Designing a minibinder against a Pseudomonas pyridoxamine 5'-phosphate oxidase family protein

How does a small protein grip a surface that mixes exposed strand backbone, greasy side chains and polar groups already content in water? Every polar group it buries needs a new partner, and every hydrophobic contact has to fit. That is the problem posed by this site on a Pseudomonas protein of the pyridoxamine 5'-phosphate oxidase family.

Target sequence: MIEITADMEVIIKQAILSSVVTFNENGTPNVSLKASLTVVSGGLYFIDIASPQTILNLRLNPAVEINVIDITQRRGYRFKGRALILLSNEDEFLVIANWVRAANGPEHPVHHVIKIEATSITPLLSPARVYGQSSSKSK

Starting binder, 75 residues: MDEEFISSLAYYLASLFGPDNVIDADLNLDPVDDDPSSNRYKATFQVFYREDGKLKEKIVAKGEEIDFDELIKLF

In silico complex, binder last:
Amino acid sequence: MIEITADMEVIIKQAILSSVVTFNENGTPNVSLKASLTVVSGGLYFIDIASPQTILNLRLNPAVEINVIDITQRRGYRFKGRALILLSNEDEFLVIANWVRAANGPEHPVHHVIKIEATSITPLLSPARVYGQSSSKSK
Amino acid sequence: MDEEFISSLAYYLASLFGPDNVIDADLNLDPVDDDPSSNRYKATFQVFYREDGKLKEKIVAKGEEIDFDELIKLF
């Protein structure tokens, strides 16, 4: 069981957007961006508003990769795992939907709630920033 | 096309709408054929964002076949 650490929660909170990678039937990647990645009671979730291909992909193949980068610190995490699309009558769905609307306003759409069961978490560093910024700054 | 490149492109395109305004962005690049060297995609891109207290949508592509370079020009 992979746990979401406090540093991961900080990075998730500070990121503006996360990328959500799913896989088309032919195996190629599909990417959407979500401002909604959040941690609630140790669970990792995002919502969907208008990504029907992402949802279709997850129904056929629950494999998902999520990349989160705090652009200020130039670091982040990649979560690999399985996505579970919650049913709208589940308590977890209602809890997450209420949290999203409390944070963003009552008119904020919530079409699907997706729970992520992470199987691998990899730190992401920005080597191009370290390498390129030293060179660019000097010139 | 690898996942890091597609993700970086999605972040770049979303940034054109303002870094704090984007709520949800959906970039779907589906190759037209099985040739991995092909630069043609069936592209869908839309952004949900907040402006002046209202939710707004910009739909740039709705599944048209385009070259990658042409997608960038739609902005």

Every structure here, and every gain, loss or lack of change, is a computational estimate and not a measurement.

The binder lays its first strand alongside target residues V31 to A35, with its first helix against the neighbouring surface. Each design is built from and compared with the current lead, initially the starting binder. Swaps always refer to the binder, and target residues are marked as such.

1. Problem: In the helix, E3 rests against target V21, F23 and P29, I6 meets target P29 and V31, and S7 hydrogen-bonds to target S19. What does E3P/I6K/S7F do? Solution: It brings a large predicted loss, and the binder cannot be placed reliably. A charge on a hydrophobic patch, a bulky ring replacing serine and a rigid proline are all plausible causes.

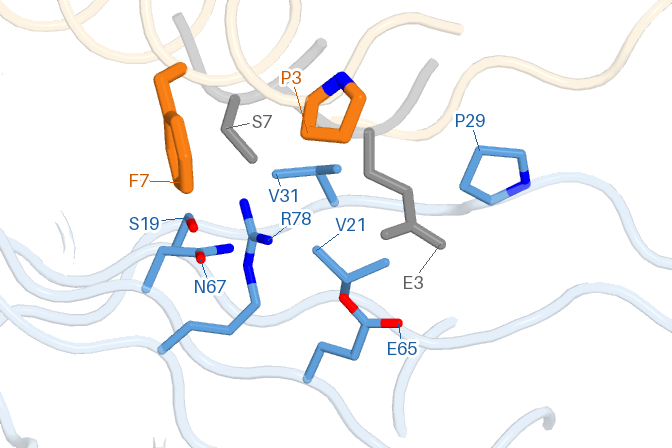
S7F and E3P overlaid on the earlier pose near target S19, V21, P29 and V31, with old side chains gray, new ones orange and target residues blue. Only one of the repeated predictions is pictured each time, with dashes for its possible hydrogen bonds; the description keeps to bonds found in a majority of the models.

2. Problem: I6 covers target P29 and V31. On the strand, L27 pairs its backbone with target V31, and N28 hydrogen-bonds to target N30. How does I6F/L27Q/N28Q fare? Solution: The predicted loss is large, with no dependable binding geometry. Phenylalanine may crowd the patch, or glutamine may remove hydrophobic support from the strand.

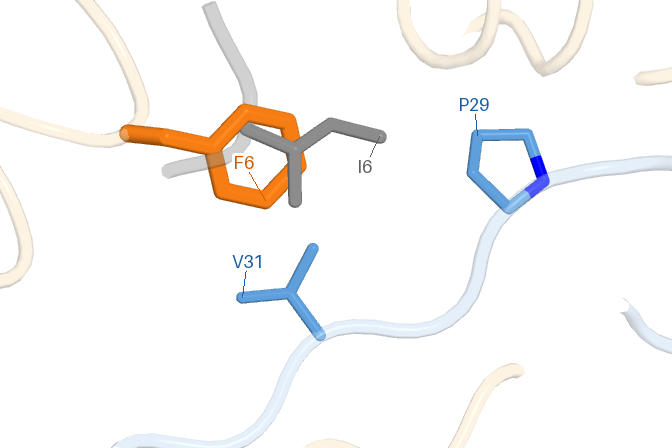
I6F overlaid on the earlier pose beside target P29 and V31.

3. Problem: L9 has no steady contact with the target, while D30 only grazes target N24, N26 and T28. What follows from L9F/D30E? Solution: A predicted gain makes this the current lead. E30 hydrogen-bonds to target N24, probably thanks to its extra methylene, and D26 gains a bond to target T54. F9 still makes no steady contact, though it could help indirectly.

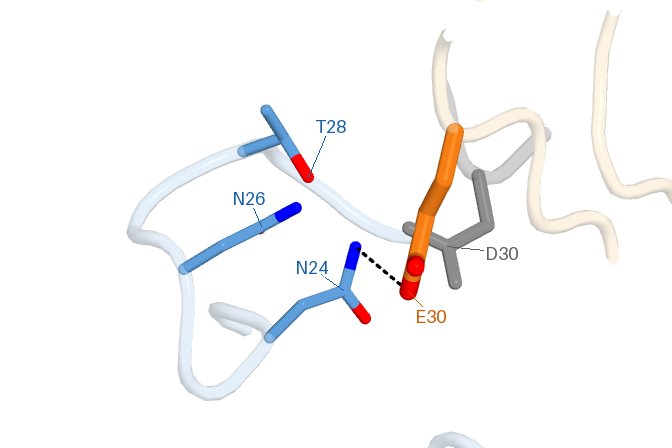
D30E with target N24, N26 and T28.

4. Problem: D24 forms a salt bridge with target K34 and hydrogen-bonds to target S51 and the backbone of target I49 and A50. L27 pairs with target V31. What happens with D24F/L27F? Solution: The result is a large predicted loss and an unresolved complex. A phenyl ring can replace none of the aspartate's polar bonds, a likely cause, although F27 may contribute.

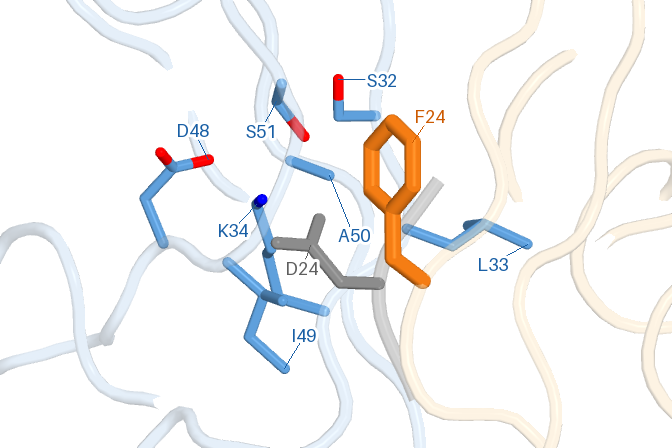
D24F among target K34, I49, A50 and S51.

5. Problem: Y11 lies on target S19 and L33 and hydrogen-bonds to the backbone of target L17. The backbone of A25 bonds to target L33 and S51, and N28 bonds to target N24 while touching target N30 and Q53. Where does Y11I/A25M/N28T lead? Solution: It leads to a large predicted loss. I11 only brushes target L33. M25 leans on that leucine but loses the bond to target S51, and T28 bonds to target N30 instead. The new contacts apparently cannot repay those surrendered.

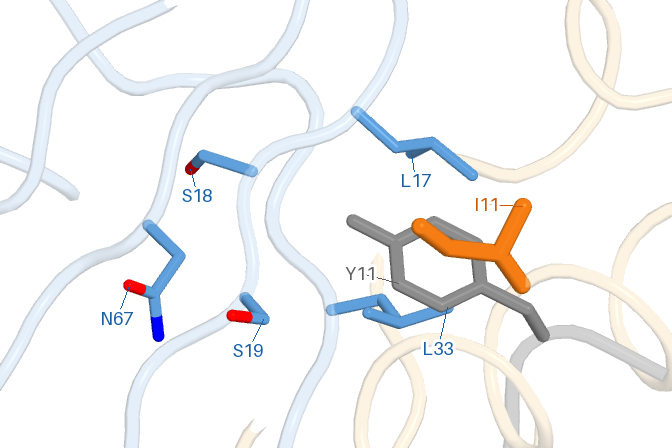
Y11I near target L17, S19 and L33.

6. Problem: Y11 touches target L17, S19 and L33, and loop residue P19 skims target I16. D26 hydrogen-bonds to target N30 and T54 and to the backbone of target Q53 and T54. What comes of Y11R/P19D/D26H? Solution: A large loss is predicted, and no trustworthy pose emerges. Histidine probably cannot reproduce the carboxylate's network, while the other swaps put charges near hydrophobic side chains.

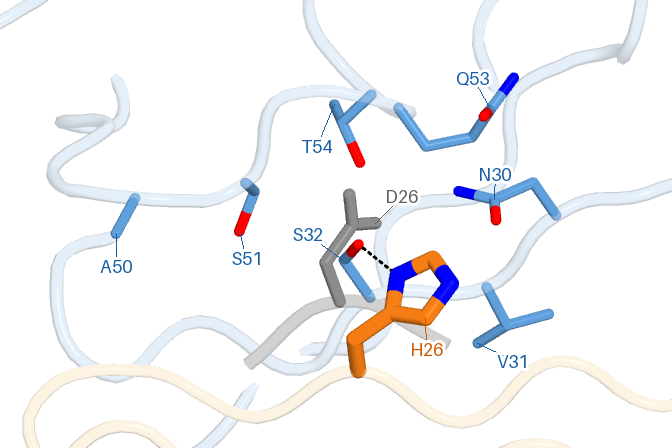
D26H near target N30, S51, Q53 and T54.

7. Problem: I6 sits on target P29 and V31, and E30 bonds to target N24. How does I6L/E30D compare? Solution: It scores as a predicted loss. L6 keeps both contacts and adds target N30, while D30 switches its bond to target N26. The shorter acid is the likelier cause, since it undoes part of design 3, but it is not tested alone.

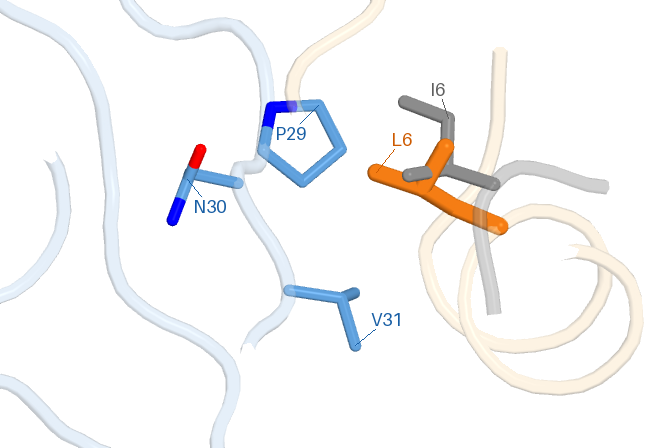
I6L against target P29, N30 and V31.

8. Problem: D24 engages target K34 and the stretch from I49 to S51, E30 bonds to target N24, and F48 rests on target I49 and P109. What is the effect of D24N/E30M/F48Y? Solution: The design suffers a large predicted loss, its placement left uncertain. Asparagine keeps aspartate's shape but cannot form a salt bridge, and methionine is a poor hydrogen-bond partner. Either could matter, as could the added hydroxyl at 48.

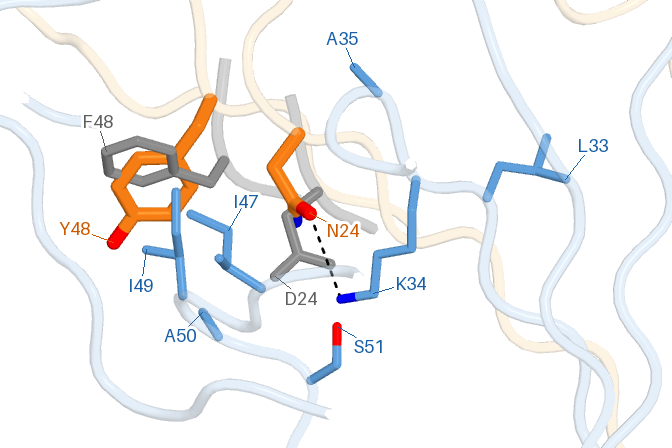
D24N and F48Y near target K34, I49, A50 and S51.

9. Problem: Y11 bonds to the backbone of target L17, and E57, on the third strand, makes glancing contact with target A50. What does Y11F/E57D bring? Solution: The outcome is a predicted loss. F11 touches target L17, S18, S19 and L33 but has no hydroxyl to donate, and D57 makes no steady contact. Elsewhere, the helix gains some polar contacts while D26 loses its bond to target T54, so the cost may be spread out.

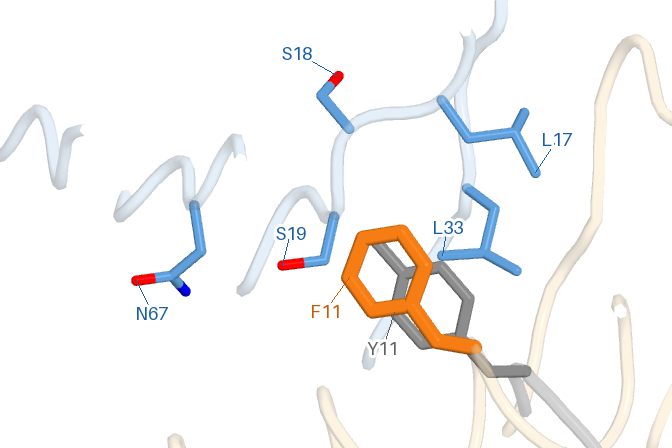
Y11F beside target L17, S18, S19 and L33.

10. Problem: Y11 covers target S19 and L33, and D26 bonds to target N30, Q53 and T54. How does Y11N/D26I turn out? Solution: No reliable complex forms in the model, a large predicted loss. Isoleucine offers no side-chain hydrogen bonds to a polar pocket, and asparagine covers much less surface than tyrosine. Both are reasonable suspects.

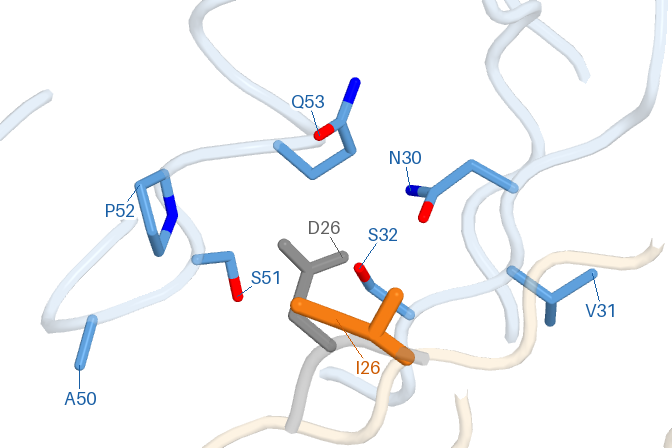
D26I near target N30, S32, S51 and Q53.

11. Problem: I6 contacts target P29 and V31, P19 skims target I16, and D26 bonds to target N30, Q53 and T54. What about I6L/P19I/D26E? Solution: This is a predicted gain, and all three swaps enter the current lead. L6 adds target N30, and I19 settles against target I16 and L17. E26 preserves the hydrogen bonds while also lying against target N30 and P52. Broader contact with the polar network intact probably explains the gain, though no single swap can claim it.

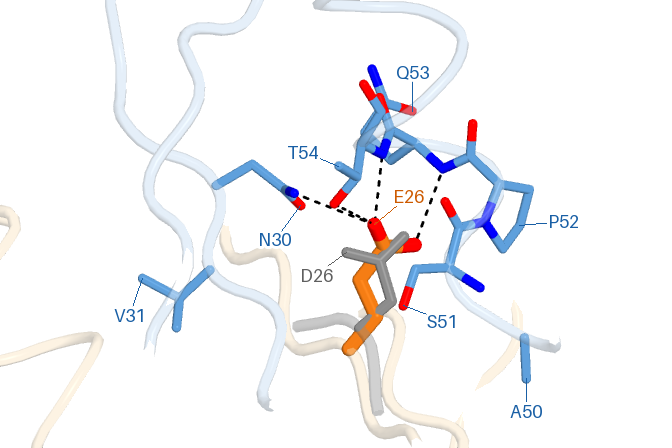
D26E among target N30, P52, Q53 and T54.

12. Problem: E3 touches target V21 and P29, near the like charge of target E65. S7 lightly meets target S19, V21 and V31. What does E3R/S7Q yield? Solution: It yields a large predicted loss, without a credible pose. Relieving repulsion sounds attractive, but target R78 is also nearby and could repel arginine. Alternatively, glutamine may be too large for position 7.

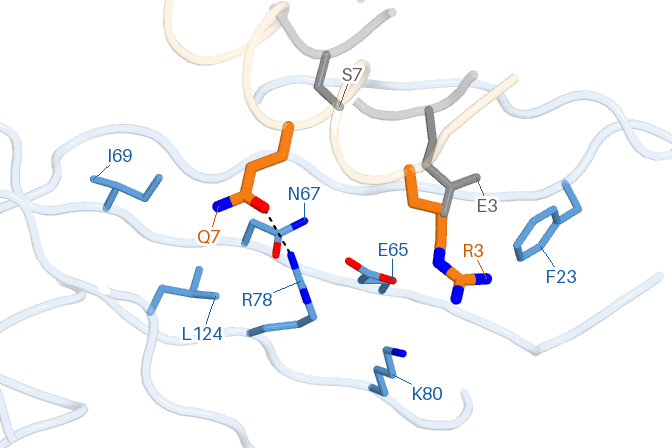
E3R and S7Q with target F23, E65, R78 and K80.

13. Problem: L6 lies over target P29, N30 and V31, and E26 bonds to target N30, Q53 and T54. What is expected of L6Y/E26K? Solution: The prediction is a large loss, and the binder finds no settled position. Lysine donates hydrogen bonds where backbone amides probably want an acceptor, and tyrosine may overfill the space at 6.

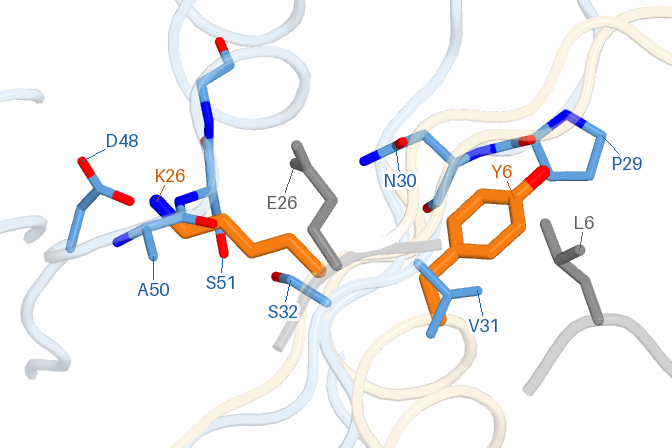
E26K and L6Y overlaid on the earlier pose near target P29, N30, V31 and S51.

14. Problem: L6 covers target P29 to V31, D24 bridges to target K34, and E26 bonds to target N30, Q53 and T54. How does L6K/D24E/E26D do? Solution: The pose becomes unreliable, with a large predicted loss. Earlier leads accommodate D26, so suspicion falls more on the charge at 6 or on an acid too long for the site at 24.

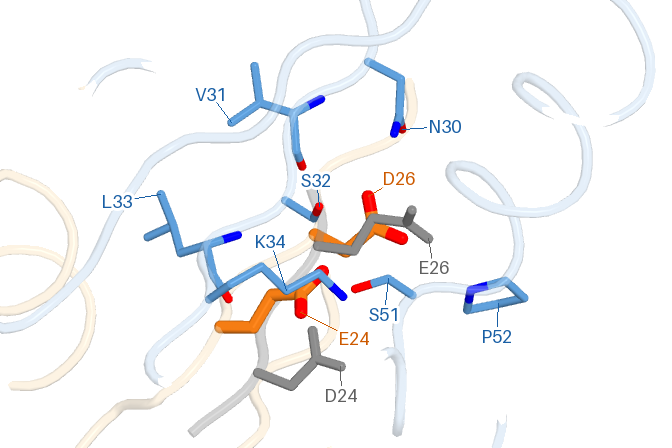
E26D and D24E overlaid on the earlier pose near target N30, S32, K34 and S51.

15. Problem: E26 spans target N30, S32 and S51 to T54, while E30 bonds to target N24. What results from E26D/E30D? Solution: Despite unchanged charges, the predicted loss is large. D26 retains its bonds to target N30 and T54 but loses the backbone bond to the latter and its contact with target P52. D30 turns to target N26. Reach appears to matter at one or both positions.

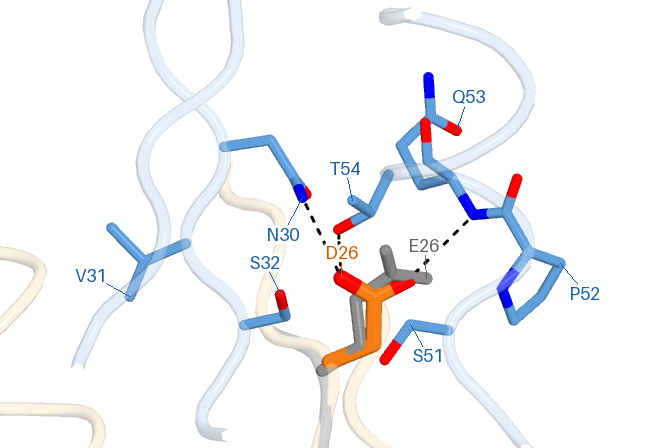
E26D with target N30, P52, Q53 and T54.

16. Problem: S7 only grazes target S19, V21 and V31, and I23 pairs its backbone with target A35. What does S7A/I23F change? Solution: The pair gives a predicted gain and becomes the current lead. A7 nestles against target V31, and F23 keeps the backbone pairing while setting its ring against target H108. A small nonpolar group under the helix and a broad one on the strand may both help.

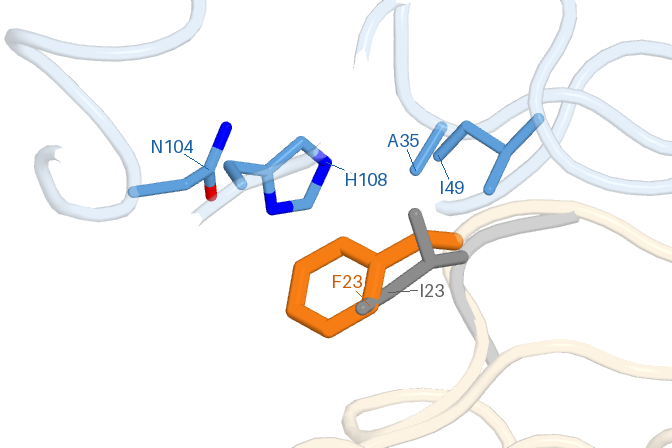
I23F near target A35, I49, N104 and H108.

17. Problem: A10, in the helix, rests on target L33, and loop residue V32 has no steady target contact. What happens with A10Q/V32A? Solution: A large predicted loss follows, and the pose shifts. Q10 meets target L17 instead, E3 leaves target V21 and P29 for a salt bridge with target R78, and A32 remains out of contact. Glutamine probably displaces the helix, though an indirect effect of V32A is possible.

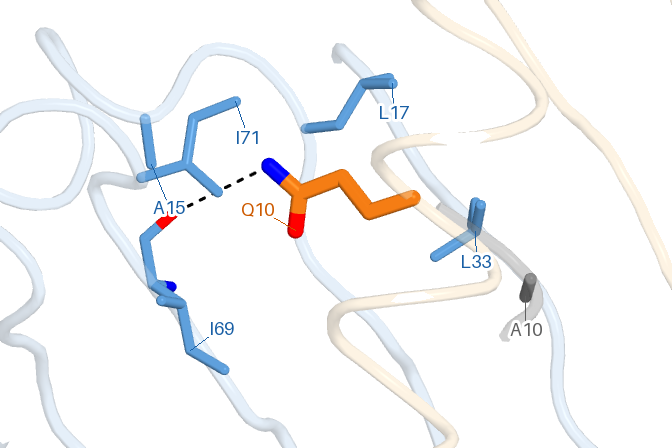
A10Q, with the old binder overlaid on the new pose, near target L17, L33 and I71.

The best overall is design 16, which carries I6L/S7A/L9F/P19I/I23F/D26E/D30E. It shows a large predicted gain over the start, and its interface is modelled with confidence.

Final binder: MDEEFLASFAYYLASLFGIDNVFDAELNLEPVDDDPSSNRYKATFQVFYREDGKLKEKIVAKGEEIDFDELIKLF

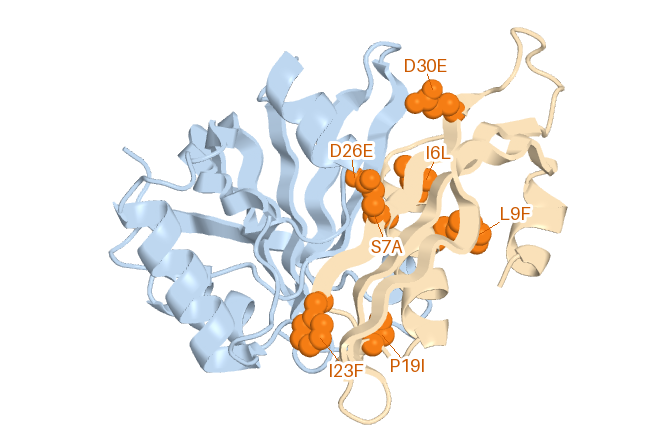
The final complex, with the target pale blue, the binder pale orange and side chains that differ from the start as orange spheres.

So what does this target want? The predictions favor a strand whose backbone at 23, 25 and 27 pairs with target A35, L33 and V31, flanked by acids of the right length. That means aspartate at 24 for target K34 and I49 to S51, and glutamate at 26 for target N30, Q53 and T54. N28 adds bonds to target N24 and N30. Glutamate is also favored at 30, although its bond to target N24 is not evident in the final model.

Around this polar core, the predictions favor fitted nonpolar contacts: leucine at 6 over target P29 and V31, alanines at 7 and 10 against target V31 and L33, isoleucine at 19 by target I16, and phenylalanines at 23 and 48 by target H108 and I49. Tyrosine is preferred at 11, though its partner in the final model is target Y131, which leaves its role uncertain.

The predictions argue against rings or positive charge at 6, bulk at 7 and 10, replacing D24, removing the acid at 26 and shortening the glutamates at 26 and 30. Because every design combines swaps, each of these preferences remains an inference.